Biochemist: This site mixes exposed tryptophans and leucines with acidic loops and a strand offering backbone hydrogen bonds. How does a nanobody cover the greasy patches while satisfying the polar groups between them?

Structural biologist: That is the problem posed by this polymerase nucleotidyl transferase domain-containing protein from unclassified Chloroflexota. The structures here are models, so every effect on binding is a prediction, not a measurement.

Biochemist: The target is: MKTKWPKKATPQQRAATEELLRRINAKYPGRILSTVLFGSVARGDFTPDSDIDVLVVTEKLDTDLKWDIWGVGSEVSLEFDVLFNLHVYPRALWESLRAKRKTIWRNVEQDGVELTLKPVPA

The starting nanobody is: QVQLQESGGGLVQAGGSLRLSCAASGISISGNLLAWYRQTPGKQRERIAIIFGNGTTRYVDSVKGRFTISRDDAKNTMYLQMNSLIPEDTAVYYCNLRVNGEYQTLKFWGRGTQVTVSS

The two are predicted to dock like this:
Amino acid sequence: MKTKWPKKATPQQRAATEELLRRINAKYPGRILSTVLFGSVARGDFTPDSDIDVLVVTEKLDTDLKWDIWGVGSEVSLEFDVLFNLHVYPRALWESLRAKRKTIWRNVEQDGVELTLKPVPA
Amino acid sequence: QVQLQESGGGLVQAGGSLRLSCAASGISISGNLLAWYRQTPGKQRERIAIIFGNGTTRYVDSVKGRFTISRDDAKNTMYLQMNSLIPEDTAVYYCNLRVNGEYQTLKFWGRGTQVTVSS
Repeated sequence: MKTKWPKKATPQQRAATEELLRRINAKYPGRILSTVLFGSVARGDFTPDSDIDVLVVTEKLDTDLKWDIWGVGSEVSLEFDVLFNLHVYPRALWESLRAKRKTIWRNVEQDGVELTLKPVPA
Repeated sequence: QVQLQESGGGLVQAGGSLRLSCAASGISISGNLLAWYRQTPGKQRERIAIIFGNGTTRYVDSVKGRFTISRDDAKNTMYLQMNSLIPEDTAVYYCNLRVNGEYQTLKFWGRGTQVTVSS
């Protein structure tokens, strides 16, 4: 899976996605296992109104965590004038989708860009 | 069964106005993001207006000041007021509803309504 931000993506798409990552990880440190950009933005074939497809894999997913991730997505969408298409799975479900080679896993594997936050300096 | 039904399209002269409606059934629009898209033949569907669950709106530059998106959650209906229409506004207009699903964003589409602006 690639780790380099796609060159064709806009600065606005990158800034919005990085802000999403920062907020969900700040509120729930250690709960977010993986965050992957995929879809047309990751491929570089998006249109101006394309969604930003983001996979979020959590260790466990309860109602509060799910609601907060969706809430952050909505807030960042408003602030940055983008739309996210969020896919939020607990690890156990994501591992099952991978084992069964479901379409969402194949799309993420084929096009995905693993997203990583730099540690905040002490 | 979730359905979105657009209405209010038709033929209008340039400079005229139309009001589109999108009635939802099978799901509440309250708190959910709604949008209007349009598509001309041979082109990709473009998003032109958004209204968030909190009522905040966004528009693309080509329709700012001319189009107004609104919602009436009690009637489960979204609207698009289209003023100062120009021939370039000719398209099929689609409503779109975005809802938080169990594990992913769910998107629902209407069937579309034709708007034709004659010069």

Numbering runs sequentially along each chain, without an antibody scheme. What happens with Arg98Leu in the nanobody's CDR3?

Structural biologist: Arg98 forms a salt bridge with target Asp51, rests against Leu83 and hydrogen-bonds to the Phe84 backbone. The mutation is computed to be strongly unfavorable. No reliable pose emerges, probably because leucine can supply neither polar interaction.

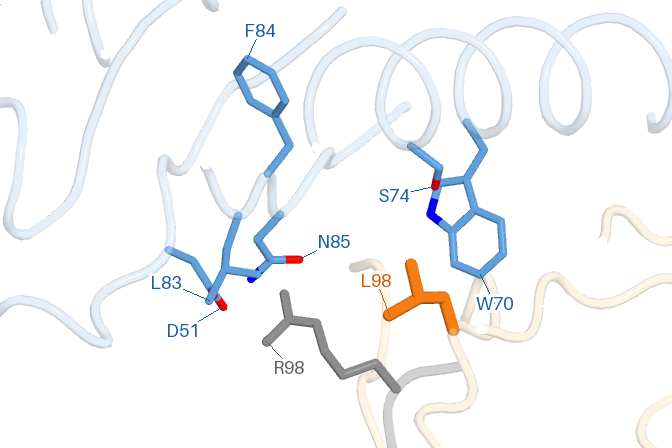
Arg98Leu near target Asp51, Leu83 and Phe84, with the old side chain gray, the new one orange and target residues blue. These views use one predicted model apiece and draw its polar contacts as dashes; the text goes by what most predictions agree on, which may be fewer bonds.

Biochemist: And Arg58Phe, in CDR2?

Structural biologist: Arg58 pairs with target Asp81 and lies against Leu78, hydrogen-bonding to its backbone. Phenylalanine is computed to be unfavorable. The pose becomes uncertain; a ring could cover leucine but presumably cannot replace the polar contacts.

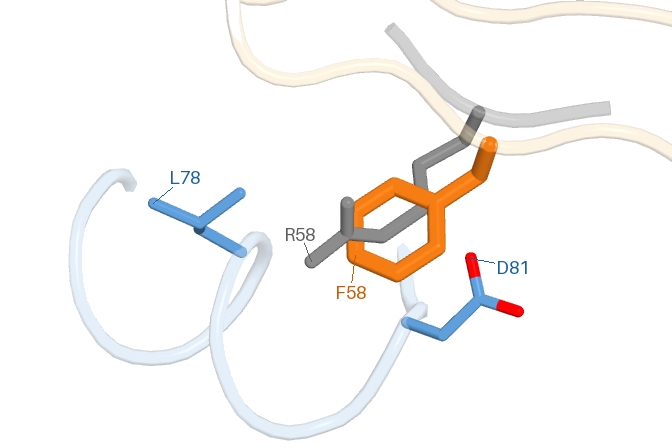
Arg58Phe beside target Leu78 and Asp81.

Biochemist: What about Thr105Ile in CDR3?

Structural biologist: Thr105 touches target Trp70 and Asn85 and hydrogen-bonds to the Leu86 backbone. This step is computed to be favorable and becomes the current lead. Isoleucine keeps the Trp70 and Asn85 contacts but loses the Leu86 bonds, so extra nonpolar surface may outweigh them.

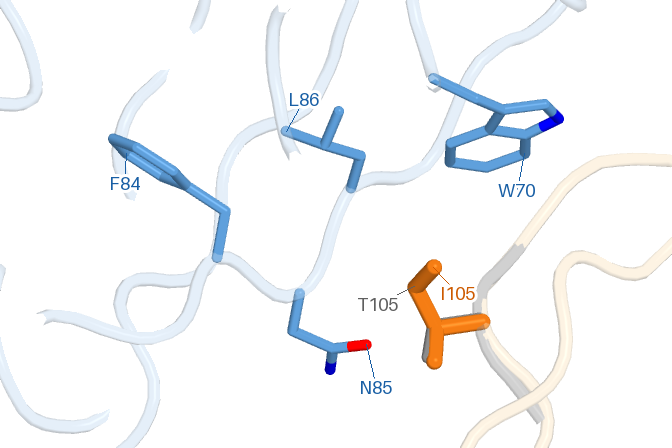
Thr105Ile among target Trp70, Asn85 and Leu86.

Biochemist: Suppose we add Thr56Val/Gly101Thr/Lys107Asp.

Structural biologist: Thr56 in CDR2 touches target Leu78; in CDR3, Gly101 grazes Trp70 and Lys107 forms a salt bridge with Asp51. The set is computed to be strongly unfavorable, leaving no dependable pose. Repulsion between Asp107 and target Asp51 is plausible, though no mutation is isolated.

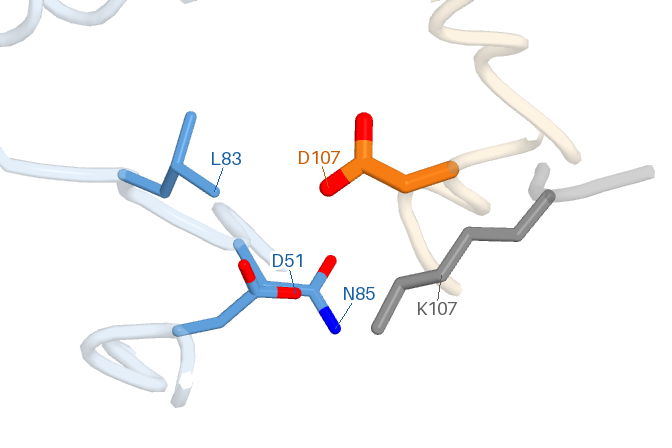
Lys107Asp near target Asp51, Leu83 and Asn85.

Biochemist: And Thr56Ser alone?

Structural biologist: It trims a methyl from the residue contacting target Leu78. The effect is computed to be neutral, so the current lead stays. Serine still reaches Leu78, suggesting the methyl is dispensable. Nanobody Arg58 also settles against Leu78, and framework Gln44 against Thr47.

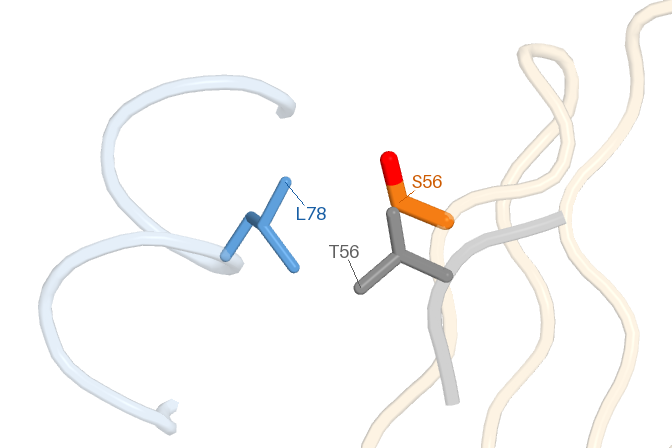
Thr56Ser beside target Leu78.

Biochemist: How does Arg58Asn/Tyr103Lys/Ile105Leu fare?

Structural biologist: Arg58 engages target Leu78 and Asp81, and Ile105 meets Trp70 and Asn85. Tyr103, in CDR3, nestles among Leu61, Tyr89, Pro90 and Leu93 and pairs backbones with Val88. The combination is computed to be very unfavorable. Without a trustworthy pose, I can only suspect the lost salt bridge or the charge introduced at a nonpolar patch.

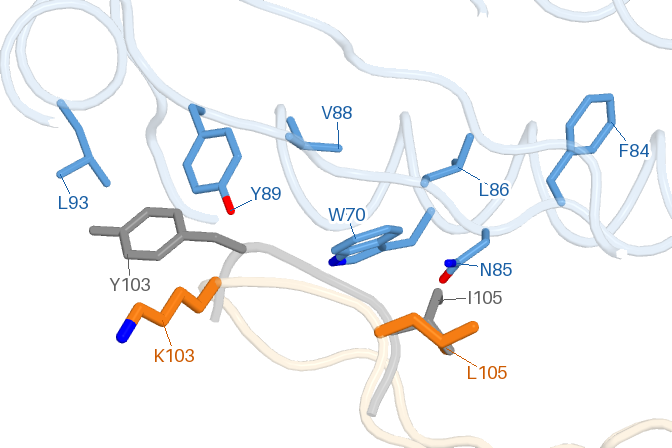
Tyr103Lys and Ile105Leu near target Trp70, Asn85, Tyr89 and Leu93, with the variant laid onto the earlier design's pose.

Biochemist: What of Phe52Gln/Glu102Asp/Ile105Ala?

Structural biologist: Phe52 in CDR2 covers target Ser77 and Leu78, Glu102 in CDR3 pairs with Lys66, and Ile105 touches Trp70 and Asn85. This is computed to be unfavorable. The nanobody docks differently: Gln52 meets Trp67 and hydrogen-bonds to Ser74 and the Trp70 backbone, Asp102 skims the His87 region, and the Ala105 backbone bonds to Asp51. Losing nonpolar bulk may undermine the original arrangement.

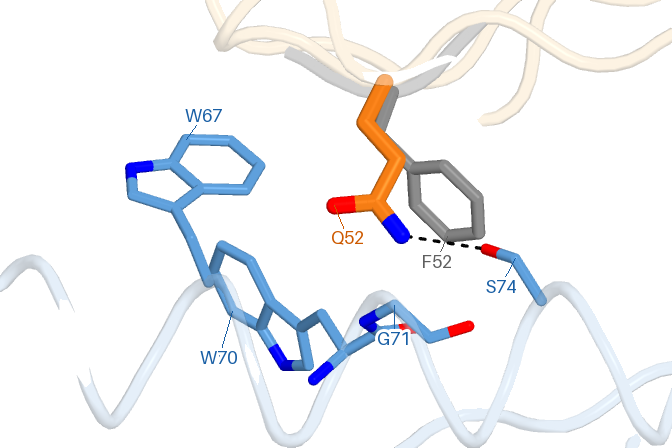
Phe52Gln near target Trp67, Trp70 and Ser74, with the old binder laid onto the new pose.

Biochemist: And Asn100Tyr/Gln104Ser/Leu106Ile, all in CDR3?

Structural biologist: Asn100 touches target Trp70, Gln104 hydrogen-bonds to His87, and Leu106 has no lasting contact. Together they are computed to be favorable, giving a new current lead. Tyr100 spans Trp67 and Trp70, while Ser104 touches His87 without the bond and Ile106 stays clear. Nanobody Ile105 leaves Trp70 and gains a backbone bond to Asn85. Aromatic packing may help, but the credit belongs to the set.

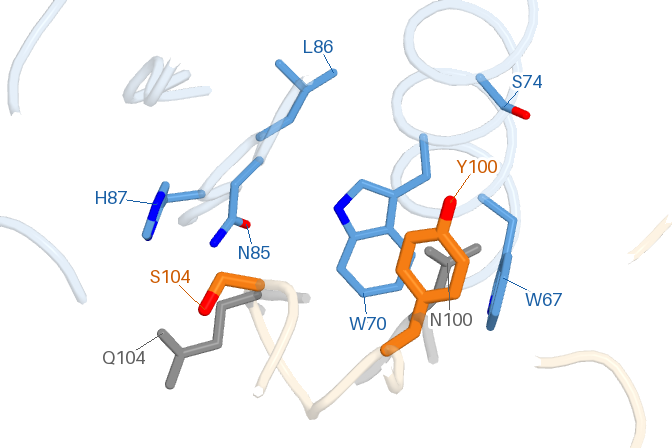
Gln104Ser and Asn100Tyr near target Trp67, Trp70 and His87.

Biochemist: What does Arg98Tyr do?

Structural biologist: Arg98 still engages target Asp51, Leu83 and the Phe84 backbone. Tyrosine is computed to be strongly unfavorable. Only the Leu83 contact survives, which suggests, as leucine did, that this position needs arginine's charge and hydrogen bonding.

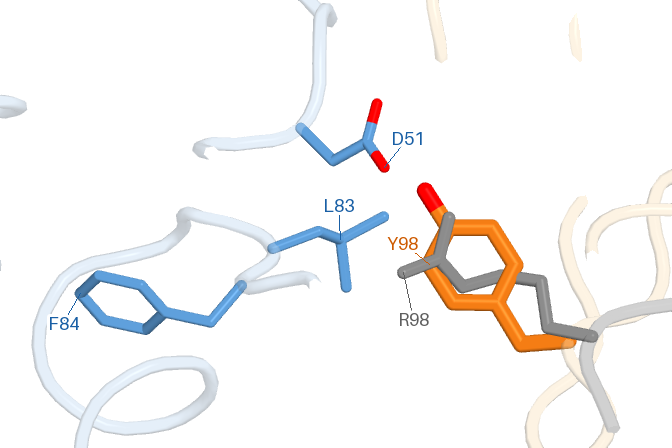
Arg98Tyr beside target Asp51, Leu83 and Phe84.

Biochemist: And Ser104Gln/Ile105Thr/Ile106Leu, restoring the starting residues there?

Structural biologist: Ser104 touches target His87, Ile105 lies along Asn85 with a backbone bond, and Ile106 has no regular partner. The reversion is computed to be unfavorable. Gln104 regains its His87 bond and Thr105 its Leu86 bonds and Trp70 contact, while nanobody Ile50 loses Leu83. That fits the earlier preference for isoleucine at 105; more hydrogen bonds need not improve predicted binding.

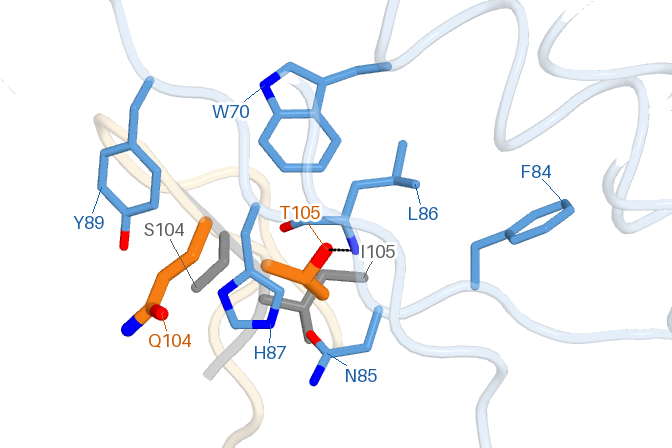
Ile105Thr and Ser104Gln near target Trp70, Asn85, Leu86 and His87.

Biochemist: How about Leu33Ile/Tyr100Asp/Ile105Val?

Structural biologist: Leu33 in CDR1 brushes target Leu83, Tyr100 covers both tryptophans, and Ile105 engages Asn85. This step is computed to be markedly unfavorable. Ile33 and Val105 preserve their contacts, but Asp100 reaches only Trp70. A carboxylate replacing a ring on that aromatic surface is the likeliest cause.

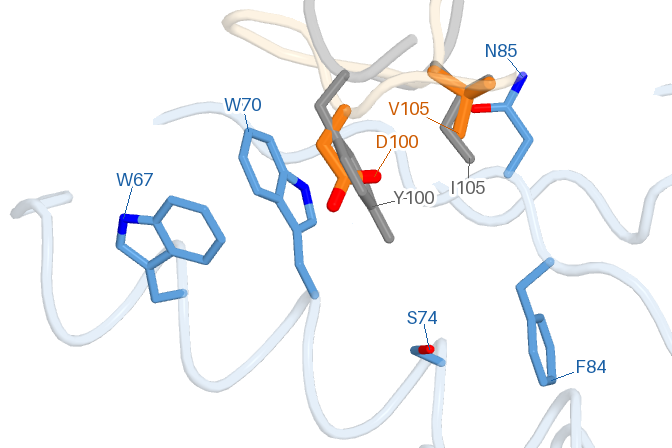
Ile105Val and Tyr100Asp near target Trp67, Trp70 and Asn85.

Biochemist: And Tyr100Met by itself?

Structural biologist: It replaces the ring against target Trp67 and Trp70 with a flexible nonpolar chain. That is computed to be strongly unfavorable. Methionine touches both tryptophans and Lys66 too, though nanobody Ile50 loses Leu83. The contacts hardly explain so large a drop; a rigid, flat ring may fit better.

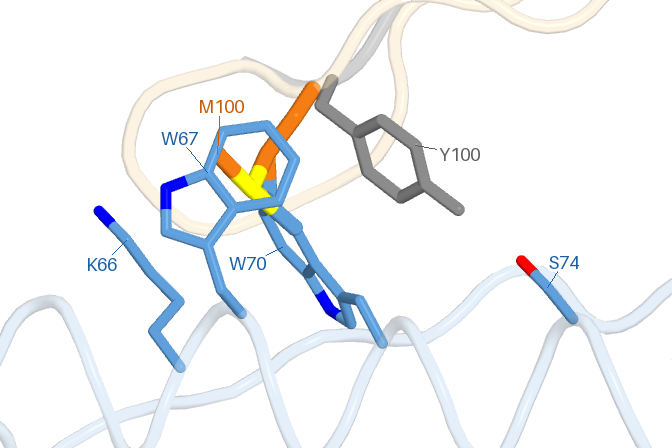
Tyr100Met among target Lys66, Trp67 and Trp70.

Biochemist: What about Ser104His?

Structural biologist: Ser104 sits against target His87. Histidine is computed to be about neutral and is not kept. It maintains that contact while nanobody Ile50 loses Leu83, so position 104 seems to tolerate different sizes.

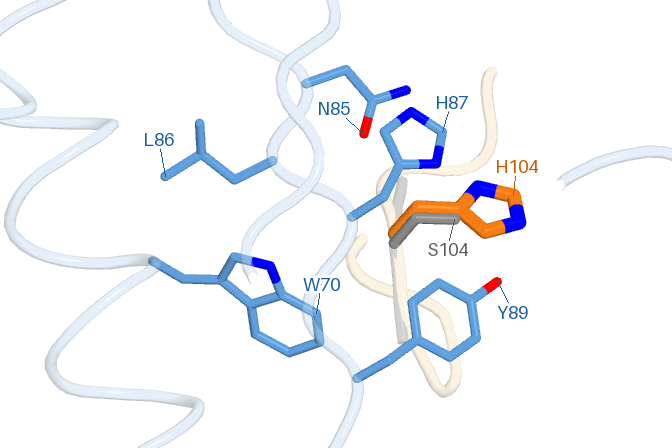
Ser104His near target His87 and Tyr89.

Biochemist: Now consider Arg98Glu/Tyr100Leu/Glu102Arg.

Structural biologist: Arg98 pairs with target Asp51, Tyr100 covers the tryptophans, and the Glu102 backbone bonds to Lys66. The trio is computed to be highly unfavorable, with no credible pose. Both charge reversals could bring like charges together, and the ring is gone, so the cause cannot be separated.

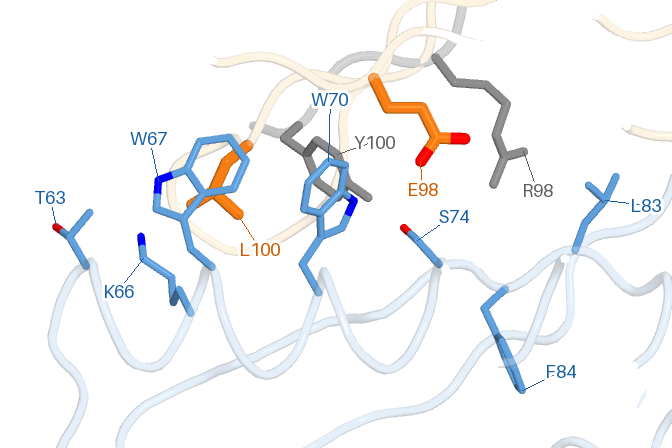
Tyr100Leu and Arg98Glu near target Trp67, Trp70, Leu83 and Phe84.

Biochemist: And Phe52Leu/Arg58His/Tyr103Phe?

Structural biologist: In the current lead, Phe52 touches target Leu78 and Leu83, Arg58 only grazes Leu78, and Tyr103 lies against Val88, Tyr89, Pro90 and Leu93. The change is computed to be unfavorable. Leu52 keeps only Leu78, His58 has no stable contact, and nanobody Thr56 leaves Leu78. Phe103 retains Tyr89, Leu93 and the Val88 backbone bond. Thinner packing on both patches may be responsible.

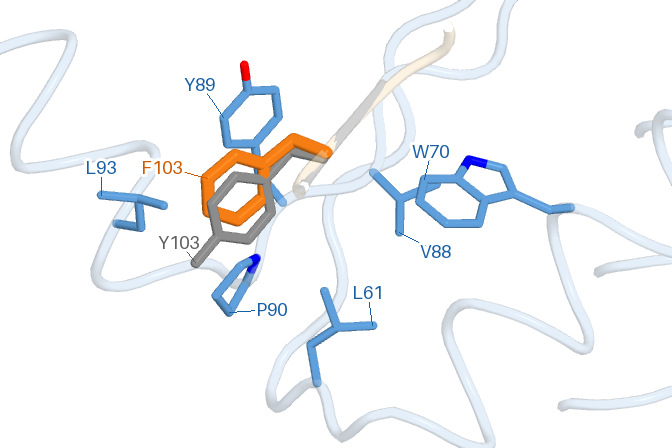
Tyr103Phe among target Val88, Tyr89, Pro90 and Leu93.

Biochemist: What happens with Phe52Ala/Tyr100Thr/Glu102Tyr?

Structural biologist: Phe52 covers target Leu78 and Leu83, Tyr100 the tryptophans, and Glu102 bonds to Lys66 through its backbone. These mutations are computed to be unfavorable. Tyr102 keeps that bond, but Ala52 reaches only Leu78, Thr100 only Trp70, and nanobody Ile50 loses Leu83. Reduced nonpolar coverage is a reasonable explanation.

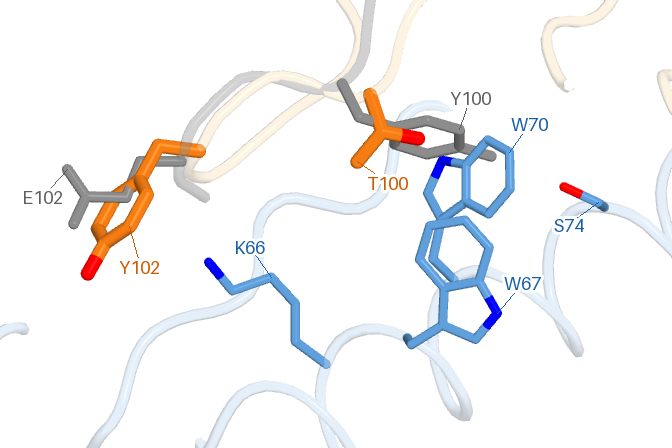
Tyr100Thr and Glu102Tyr near target Lys66, Trp67 and Trp70.

Biochemist: And Gly55Asp/Thr56Arg/Thr57Ile in CDR2?

Structural biologist: Of these, only Thr56 steadily touches the target, at Leu78. The step is computed to be favorable and becomes the current lead. Arg56 keeps Leu78, Asp55 and Ile57 make no lasting contact, and nanobody Phe52 gains Ser77. The loop may sit better, but the contacts explain little.

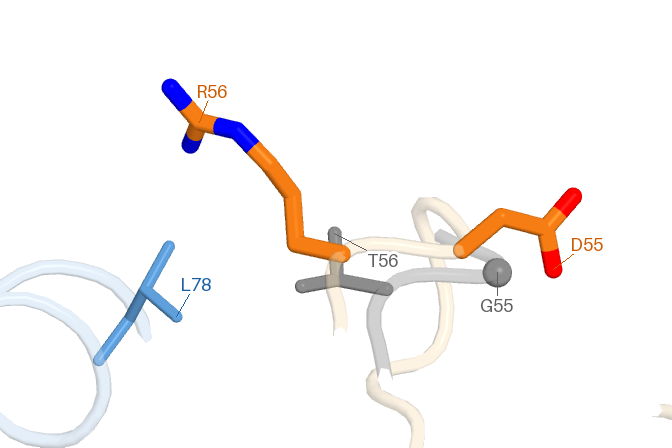
Thr56Arg and Gly55Asp near target Leu78.

Biochemist: What about Arg98Asn/Tyr100Leu/Glu102Gln?

Structural biologist: Those positions engage target Asp51, the tryptophans and Lys66, respectively. The result is computed to be strongly unfavorable and is not kept. No convincing pose remains, consistent with the separate costs of replacing Arg98 and Tyr100.

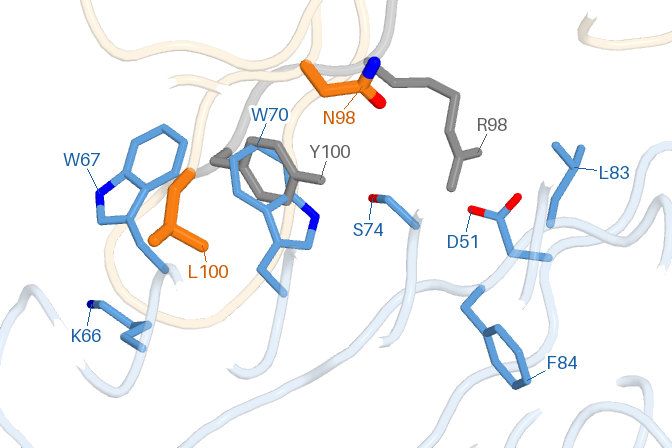
Tyr100Leu and Arg98Asn near target Asp51, Trp67, Trp70 and Phe84.

Biochemist: Which design is best overall?

Structural biologist: The one carrying Gly55Asp/Thr56Arg/Thr57Ile/Asn100Tyr/Gln104Ser/Thr105Ile/Leu106Ile. It is computed to be far more favorable than the start, with a confidently modeled interface.

Its sequence is: QVQLQESGGGLVQAGGSLRLSCAASGISISGNLLAWYRQTPGKQRERIAIIFGNDRIRYVDSVKGRFTISRDDAKNTMYLQMNSLIPEDTAVYYCNLRVYGEYSIIKFWGRGTQVTVSS

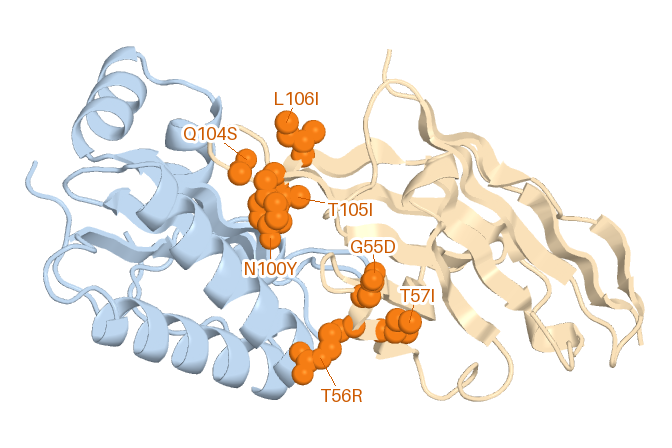
The final complex, with the target pale blue, the binder pale orange and side chains that differ from the start as orange spheres.

Biochemist: So what does this target want from a binder?

Structural biologist: The predictions favor positive charge facing target Asp51, from Arg98 above all and probably Lys107. They favor tyrosine at 100 across Trp67 and Trp70, and isoleucine over threonine at 105 beside Asn85. Tyr103 sits against Tyr89 and Leu93 while pairing backbones with Val88, though it is never varied alone. Around target Leu78 and Leu83, the favored design has nonpolar Ile50 and Phe52, with Arg58 bonding to the Leu78 backbone. Positions 56 and 104 appear more forgiving. The models argue against replacing Arg98, putting phenylalanine at 58 or giving up the ring at 100, and, less directly, against acidic side chains facing Asp51 or the tryptophans.